# Recognition of a DUF2249 domain-containing protein by a minibinder

A phenylalanine stood out in the site on the target, a DUF2249 domain-containing protein: its ring met nonpolar side chains of a 94-residue minibinder, while its backbone paired with a binder strand. All structures described here were modeled and all binding outcomes predicted from them, without measurement.

Target sequence: MTDAREVDLRGIDLSQLVAHAQLVIDAATAGEHLLVLADHQVVLTYLVPTAATNGLRCRFGPPDGGVWRVELSPRQKPASAEPDAGKE

Starting binder: QSLDEAIINLVLQELAKILIKYSKGKEEIDEKDMKKALRLLRKIVKKIIKENEVSKRAEKRLKKALKLFELFARYIKHKKKEWIELDIDNVPDQ

That residue, target Phe60, joined target Cys58 in hydrogen bonding to the binder's short strand. The binder's helices covered the target helix running from Gln41 to Thr53, and the loop after binder helix 1 reached target His40 and Gln41. Each candidate was made from, and compared with, the working design, the best one so far.

## 1. p.Lys26Arg

With p.Lys26Arg, the predicted interaction was essentially undisturbed, and the change was not kept. This binder loop residue hydrogen bonded to target His40 through its backbone, which arginine supplied just as lysine had.

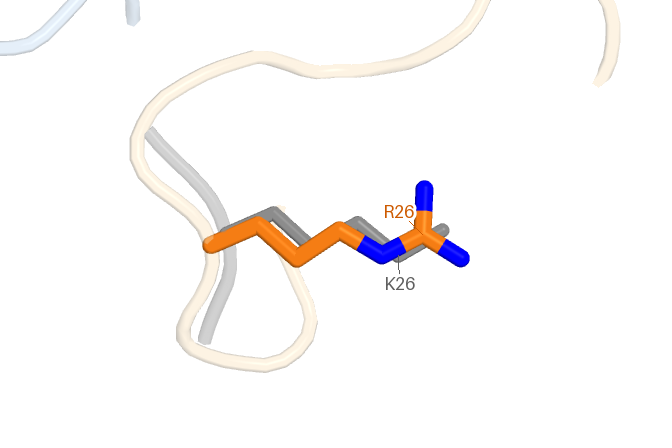
The binder change p.Lys26Arg, with the old side chain gray and the new one orange; target residues, blue in close-ups, were too distant to draw. Throughout, dashed lines are the polar contacts of just the one model drawn; only those that persist from model to model count as bonds in the text.

## 2. p.Lys26His

The binder with p.Lys26His roughly matched the working design in predicted binding, so Lys26 stayed. Histidine only grazed target His40, and the backbone hydrogen bond disappeared, suggesting that this bond contributed little.

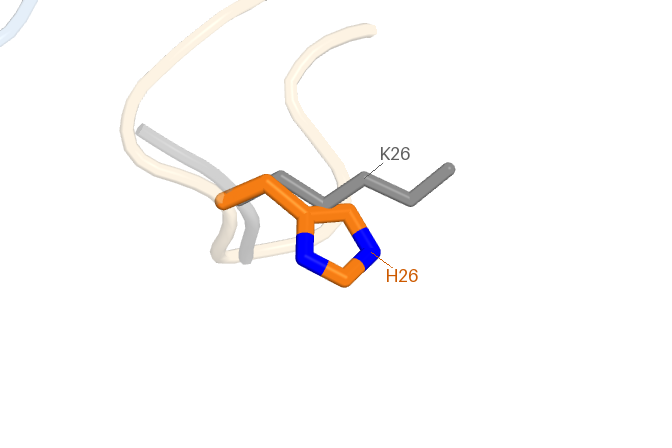
The change p.Lys26His, with no target residue near enough to draw.

## 3. p.Glu85Trp

In the modeled complex, the p.Glu85Trp variant bound about as favorably as the working design and was not adopted. On the binder strand, glutamate had lain against target Arg57 and Arg59 and formed a salt bridge with the former. Tryptophan lost the bridge but still touched both, and binder Trp83 gained contact with target Arg69. A broad aromatic ring suits arginine and may have offset the lost charge pair.

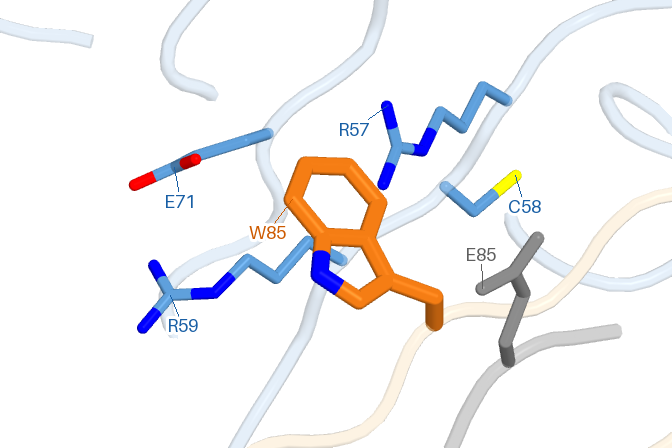
The change p.Glu85Trp beside target Arg57, Cys58, Arg59 and Glu71.

## 4. p.Leu68His

Here p.Leu68His raised predicted binding greatly, and the candidate became the working design. Leucine in binder helix 3 had rested on target Pro49 and Ala52; histidine retained only Ala52. Elsewhere, binder Leu15 reached target Pro49 and binder Phe72 reached target Trp68, while binder Ala65 and Ile88 left target Thr53. The flatter, more polar side chain may have let the helices settle differently, since its own contacts did not explain the gain.

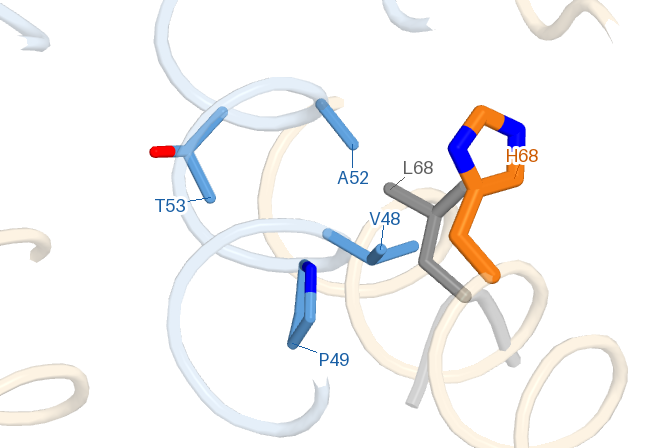
The change p.Leu68His beside target Val48, Pro49, Ala52 and Thr53.

## 5. p.Ala65Leu

Following p.Ala65Leu, the target was expected to be bound less well, and alanine stayed. Either residue at this position in binder helix 3 touched target Pro49, but with leucine that proline gained contact with binder His68 and lost binder Leu15. The added bulk probably disturbed a close fit.

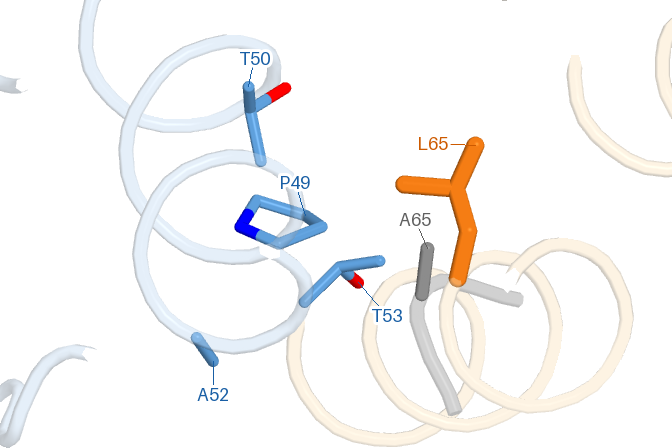
The change p.Ala65Leu beside target Pro49, Thr50, Ala52 and Thr53.

## 6. p.Leu19Tyr

Due to p.Leu19Tyr, the predicted interaction was severely undermined, and the change was discarded. Leucine in binder helix 1 had covered target Thr45 and Tyr46. Tyrosine kept Thr45 but exchanged Tyr46 for target Val42 and Gln41, hydrogen bonding to the latter. Binder Leu15 also lost target Tyr46, and binder Glu27 no longer paired backbone to backbone with target Gln41. The new hydrogen bond apparently could not repay these losses.

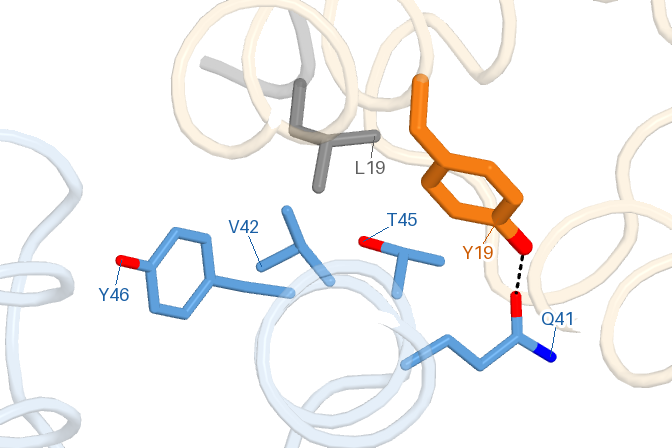
The change p.Leu19Tyr beside target Gln41, Val42, Thr45 and Tyr46.

## 7. p.Asp89Gly

The binder with p.Asp89Gly underperformed the working design in predicted binding and was set aside. Aspartate in the binder's tail had formed a salt bridge with target Arg75, whereas glycine made no lasting contact. Amid other shifts, binder Arg61 lost its hydrogen bond to target Thr53. Lost charge pairing and a more flexible tail were plausible causes.

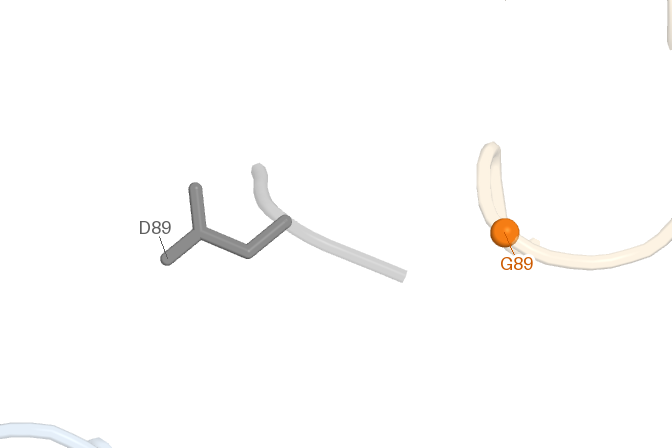
The change p.Asp89Gly, with the old binder laid onto the new pose and no target residue near enough to draw.

## 8. p.Asp87Glu

In the modeled complex, the p.Asp87Glu variant bound far less favorably and was dropped. Aspartate, just beyond the binder strand, had skimmed target Leu56; the longer glutamate skimmed target Arg57. Such faint contacts explained little, and the cost may have been indirect: among several rearrangements, binder Phe69 lost target Thr45 and binder Phe72 lost target Trp68.

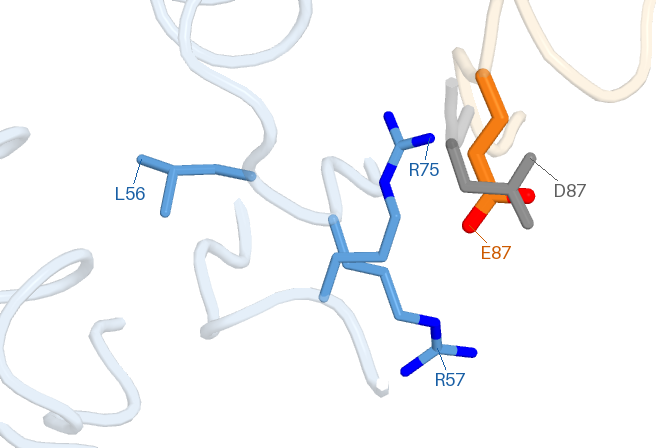
The change p.Asp87Glu beside target Leu56, Arg57 and Arg75.

## 9. p.Glu82Ala

Here p.Glu82Ala lowered predicted binding sharply, so glutamate remained. In the loop before the binder strand, both residues merely brushed target Phe60, Gly61 and Pro62. The contacts did not explain the loss.

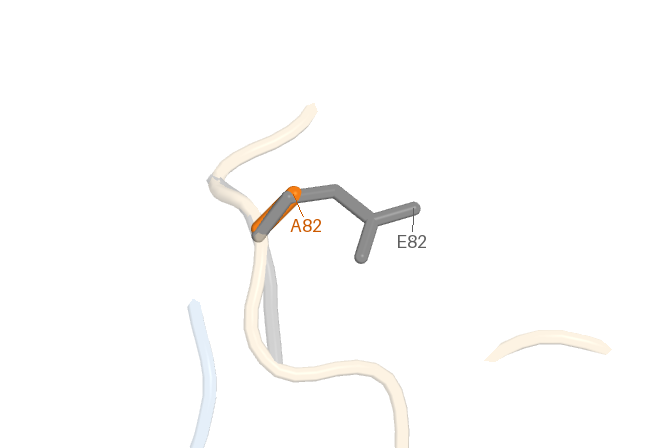
The change p.Glu82Ala, with no target residue near enough to draw.

## 10. p.Leu15Gln

Following p.Leu15Gln, the target was predicted to be bound much more weakly, and leucine was retained. Leucine in binder helix 1 had spanned target Tyr46 and Pro49, but glutamine held only Tyr46. A polar amide probably suited these rings poorly. Other shifts included binder Glu27 approaching the like charge of target Asp39.

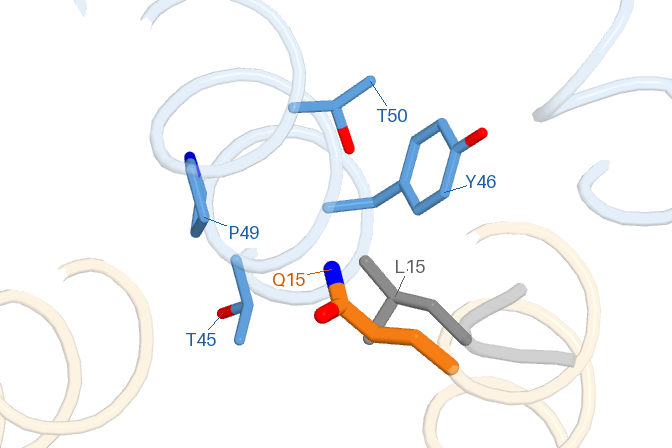
The change p.Leu15Gln beside target Thr45, Tyr46, Pro49 and Thr50.

## 11. p.Glu27Lys

Due to p.Glu27Lys, the predicted interaction was reinforced, and the change joined His68 in the working design. This binder loop residue kept its backbone pairing with target Gln41, exchanged a hydrogen bond to target His40 for packing, and gained a salt bridge with target Asp39. Placing a positive charge near that carboxylate was the likely benefit.

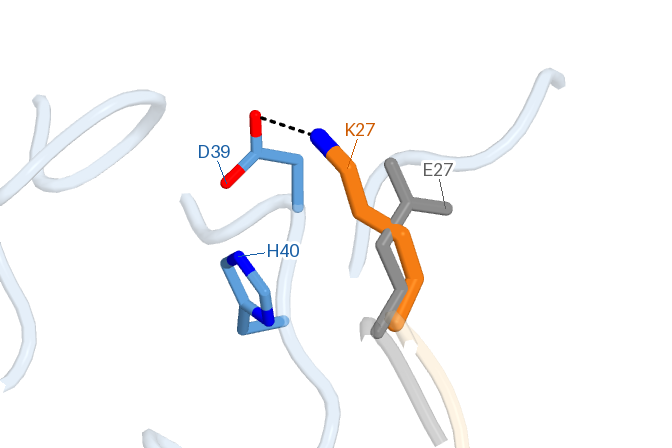
The change p.Glu27Lys beside target Asp39 and His40.

## 12. p.Ile84Ala

The binder with p.Ile84Ala fell far below the working design in predicted binding and was rejected. Like isoleucine, alanine on the binder strand touched target Phe60 and paired with its backbone, although helix contacts shifted around target Pro49 and Thr53. Alanine offers less nonpolar surface and favors strands less, and either could have mattered.

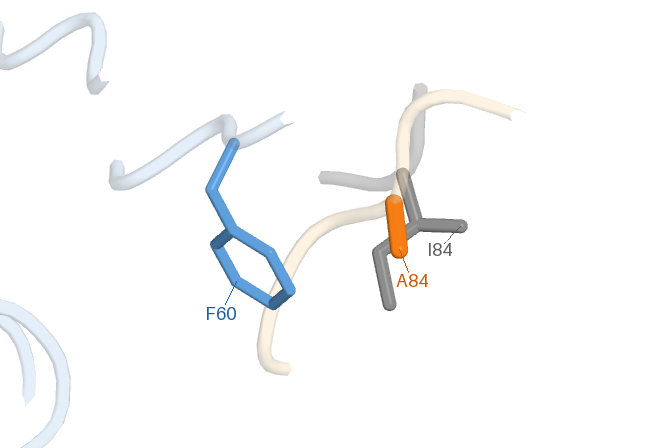
The change p.Ile84Ala beside target Phe60.

## 13. p.Asp87Thr

In the modeled complex, the p.Asp87Thr variant bound less favorably and was not kept. Threonine settled against target Arg57, which aspartate had hardly reached, but binder Arg61 lost its packing against target Thr53, and binder Phe72 left target Gln41. Since glutamate had also fared poorly, aspartate's combination of short reach and charge may have suited this loop.

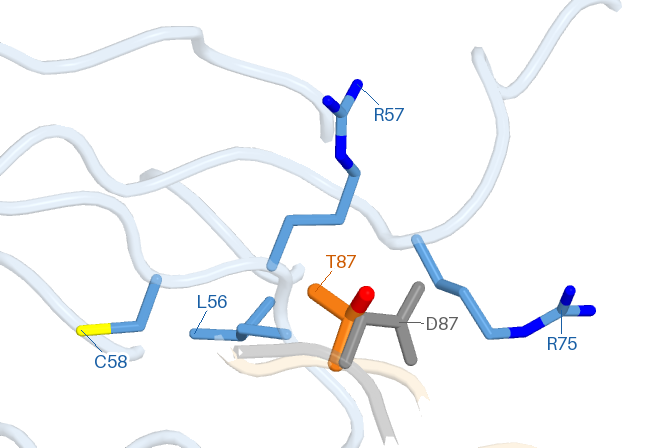
The change p.Asp87Thr beside target Leu56, Arg57, Cys58 and Arg75.

## 14. p.Glu85Val

Here p.Glu85Val lowered predicted binding greatly, and glutamate stayed. Valine on the binder strand still touched target Arg57 and Arg59 but formed no salt bridge, while binder Ile8 and Leu15 lost target Thr53 and Pro49, respectively. Tryptophan had given up the same bridge without evident cost in an earlier working design, so valine perhaps lacked the surface to compensate.

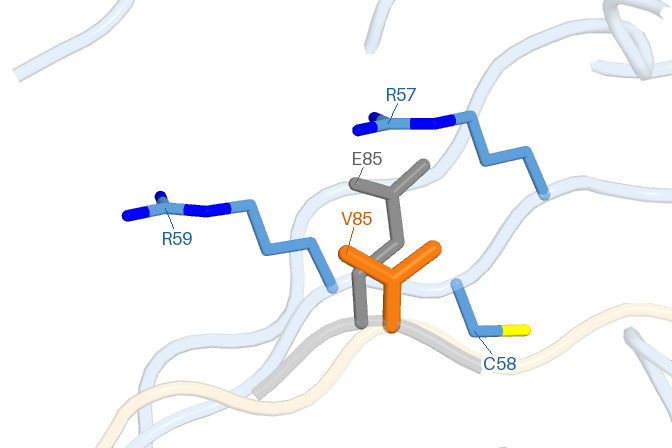
The change p.Glu85Val beside target Arg57, Cys58 and Arg59.

## 15. p.Gln13Glu

Following p.Gln13Glu, the target was expected to be bound about as well as before, and the working design stood. Both residues in binder helix 1 scarcely reached target Val18, so the new charge probably lay too far out to matter.

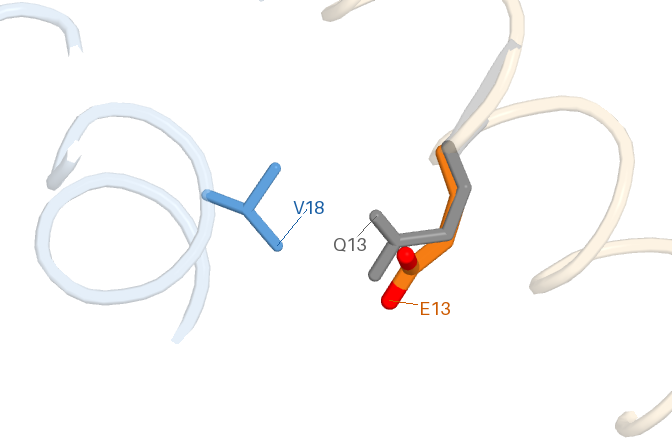
The change p.Gln13Glu beside target Val18.

## 16. p.Ala65Leu

Due to p.Ala65Leu, now made alongside binder Lys27, the predicted interaction was weakened, and the change was dropped. Leucine again kept contact with target Pro49, but this time binder Ile8 and Arg61 lost their packing against target Thr53. Both attempts suggested limited room here.

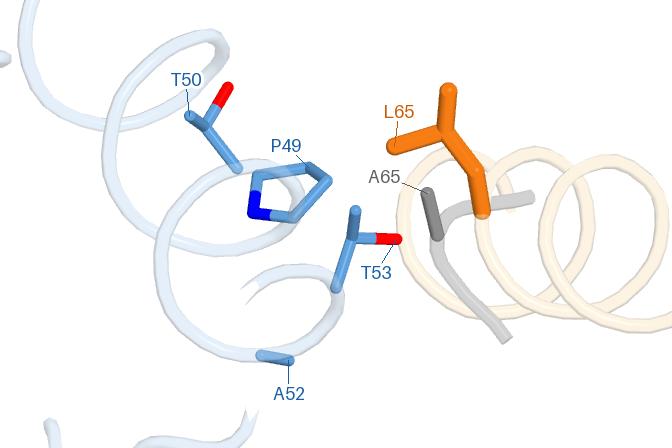
The change p.Ala65Leu near target Pro49, Thr50, Ala52 and Thr53.

## 17. p.Glu28Arg

The binder with p.Glu28Arg roughly equaled the working design in predicted binding and was not adopted. Glutamate in the binder loop had rested against target Gln41, whereas arginine only grazed target Gln41 and Pro63. Binder Lys27 gained packing against target Asp39, perhaps balancing the loss.

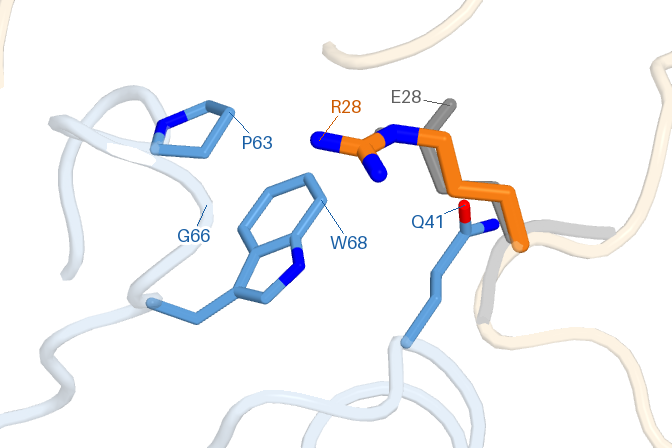
The change p.Glu28Arg beside target Gln41, Pro63, Gly66 and Trp68.

## The final design and the target's preferences

The best design was candidate 11, which carried p.Leu68His and p.Glu27Lys. It was predicted to bind far better than the starting binder, with a confidently modeled interface.

Final binder: QSLDEAIINLVLQELAKILIKYSKGKKEIDEKDMKKALRLLRKIVKKIIKENEVSKRAEKRLKKALKHFELFARYIKHKKKEWIELDIDNVPDQ

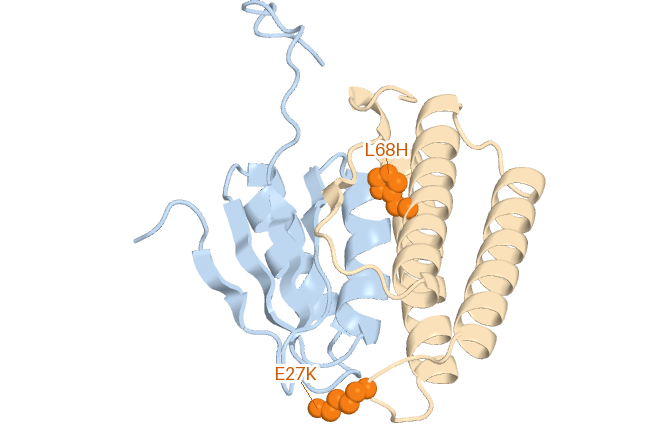
The whole final complex, with the target pale blue, the binder pale orange and the side chains that differed from the start as orange spheres.

Along the target helix, the predictions favored leucines at binder positions 15 and 19 over target Tyr46, a small alanine at 65 against target Pro49, and histidine at 68 beside target Ala52. Binder Phe69 and Phe72 supplied aromatic packing there but were never varied. Near target Asp39, the preference was for a positive lysine at binder position 27.

Along the target strand, the predictions favored a bulky isoleucine at binder position 84 against target Phe60, and glutamate at 85 facing the target's arginines, with tryptophan tolerated. They also favored retaining binder Glu82, Asp87 and Asp89, though none made a firm target contact in the final model. The changes to avoid in the binder were a polar amide at 15, extra bulk at 19 or 65, smaller nonpolar residues at 84 or 85, and replacement of those flanking acids. Those tried at 13, 26 and 28 made little predicted difference.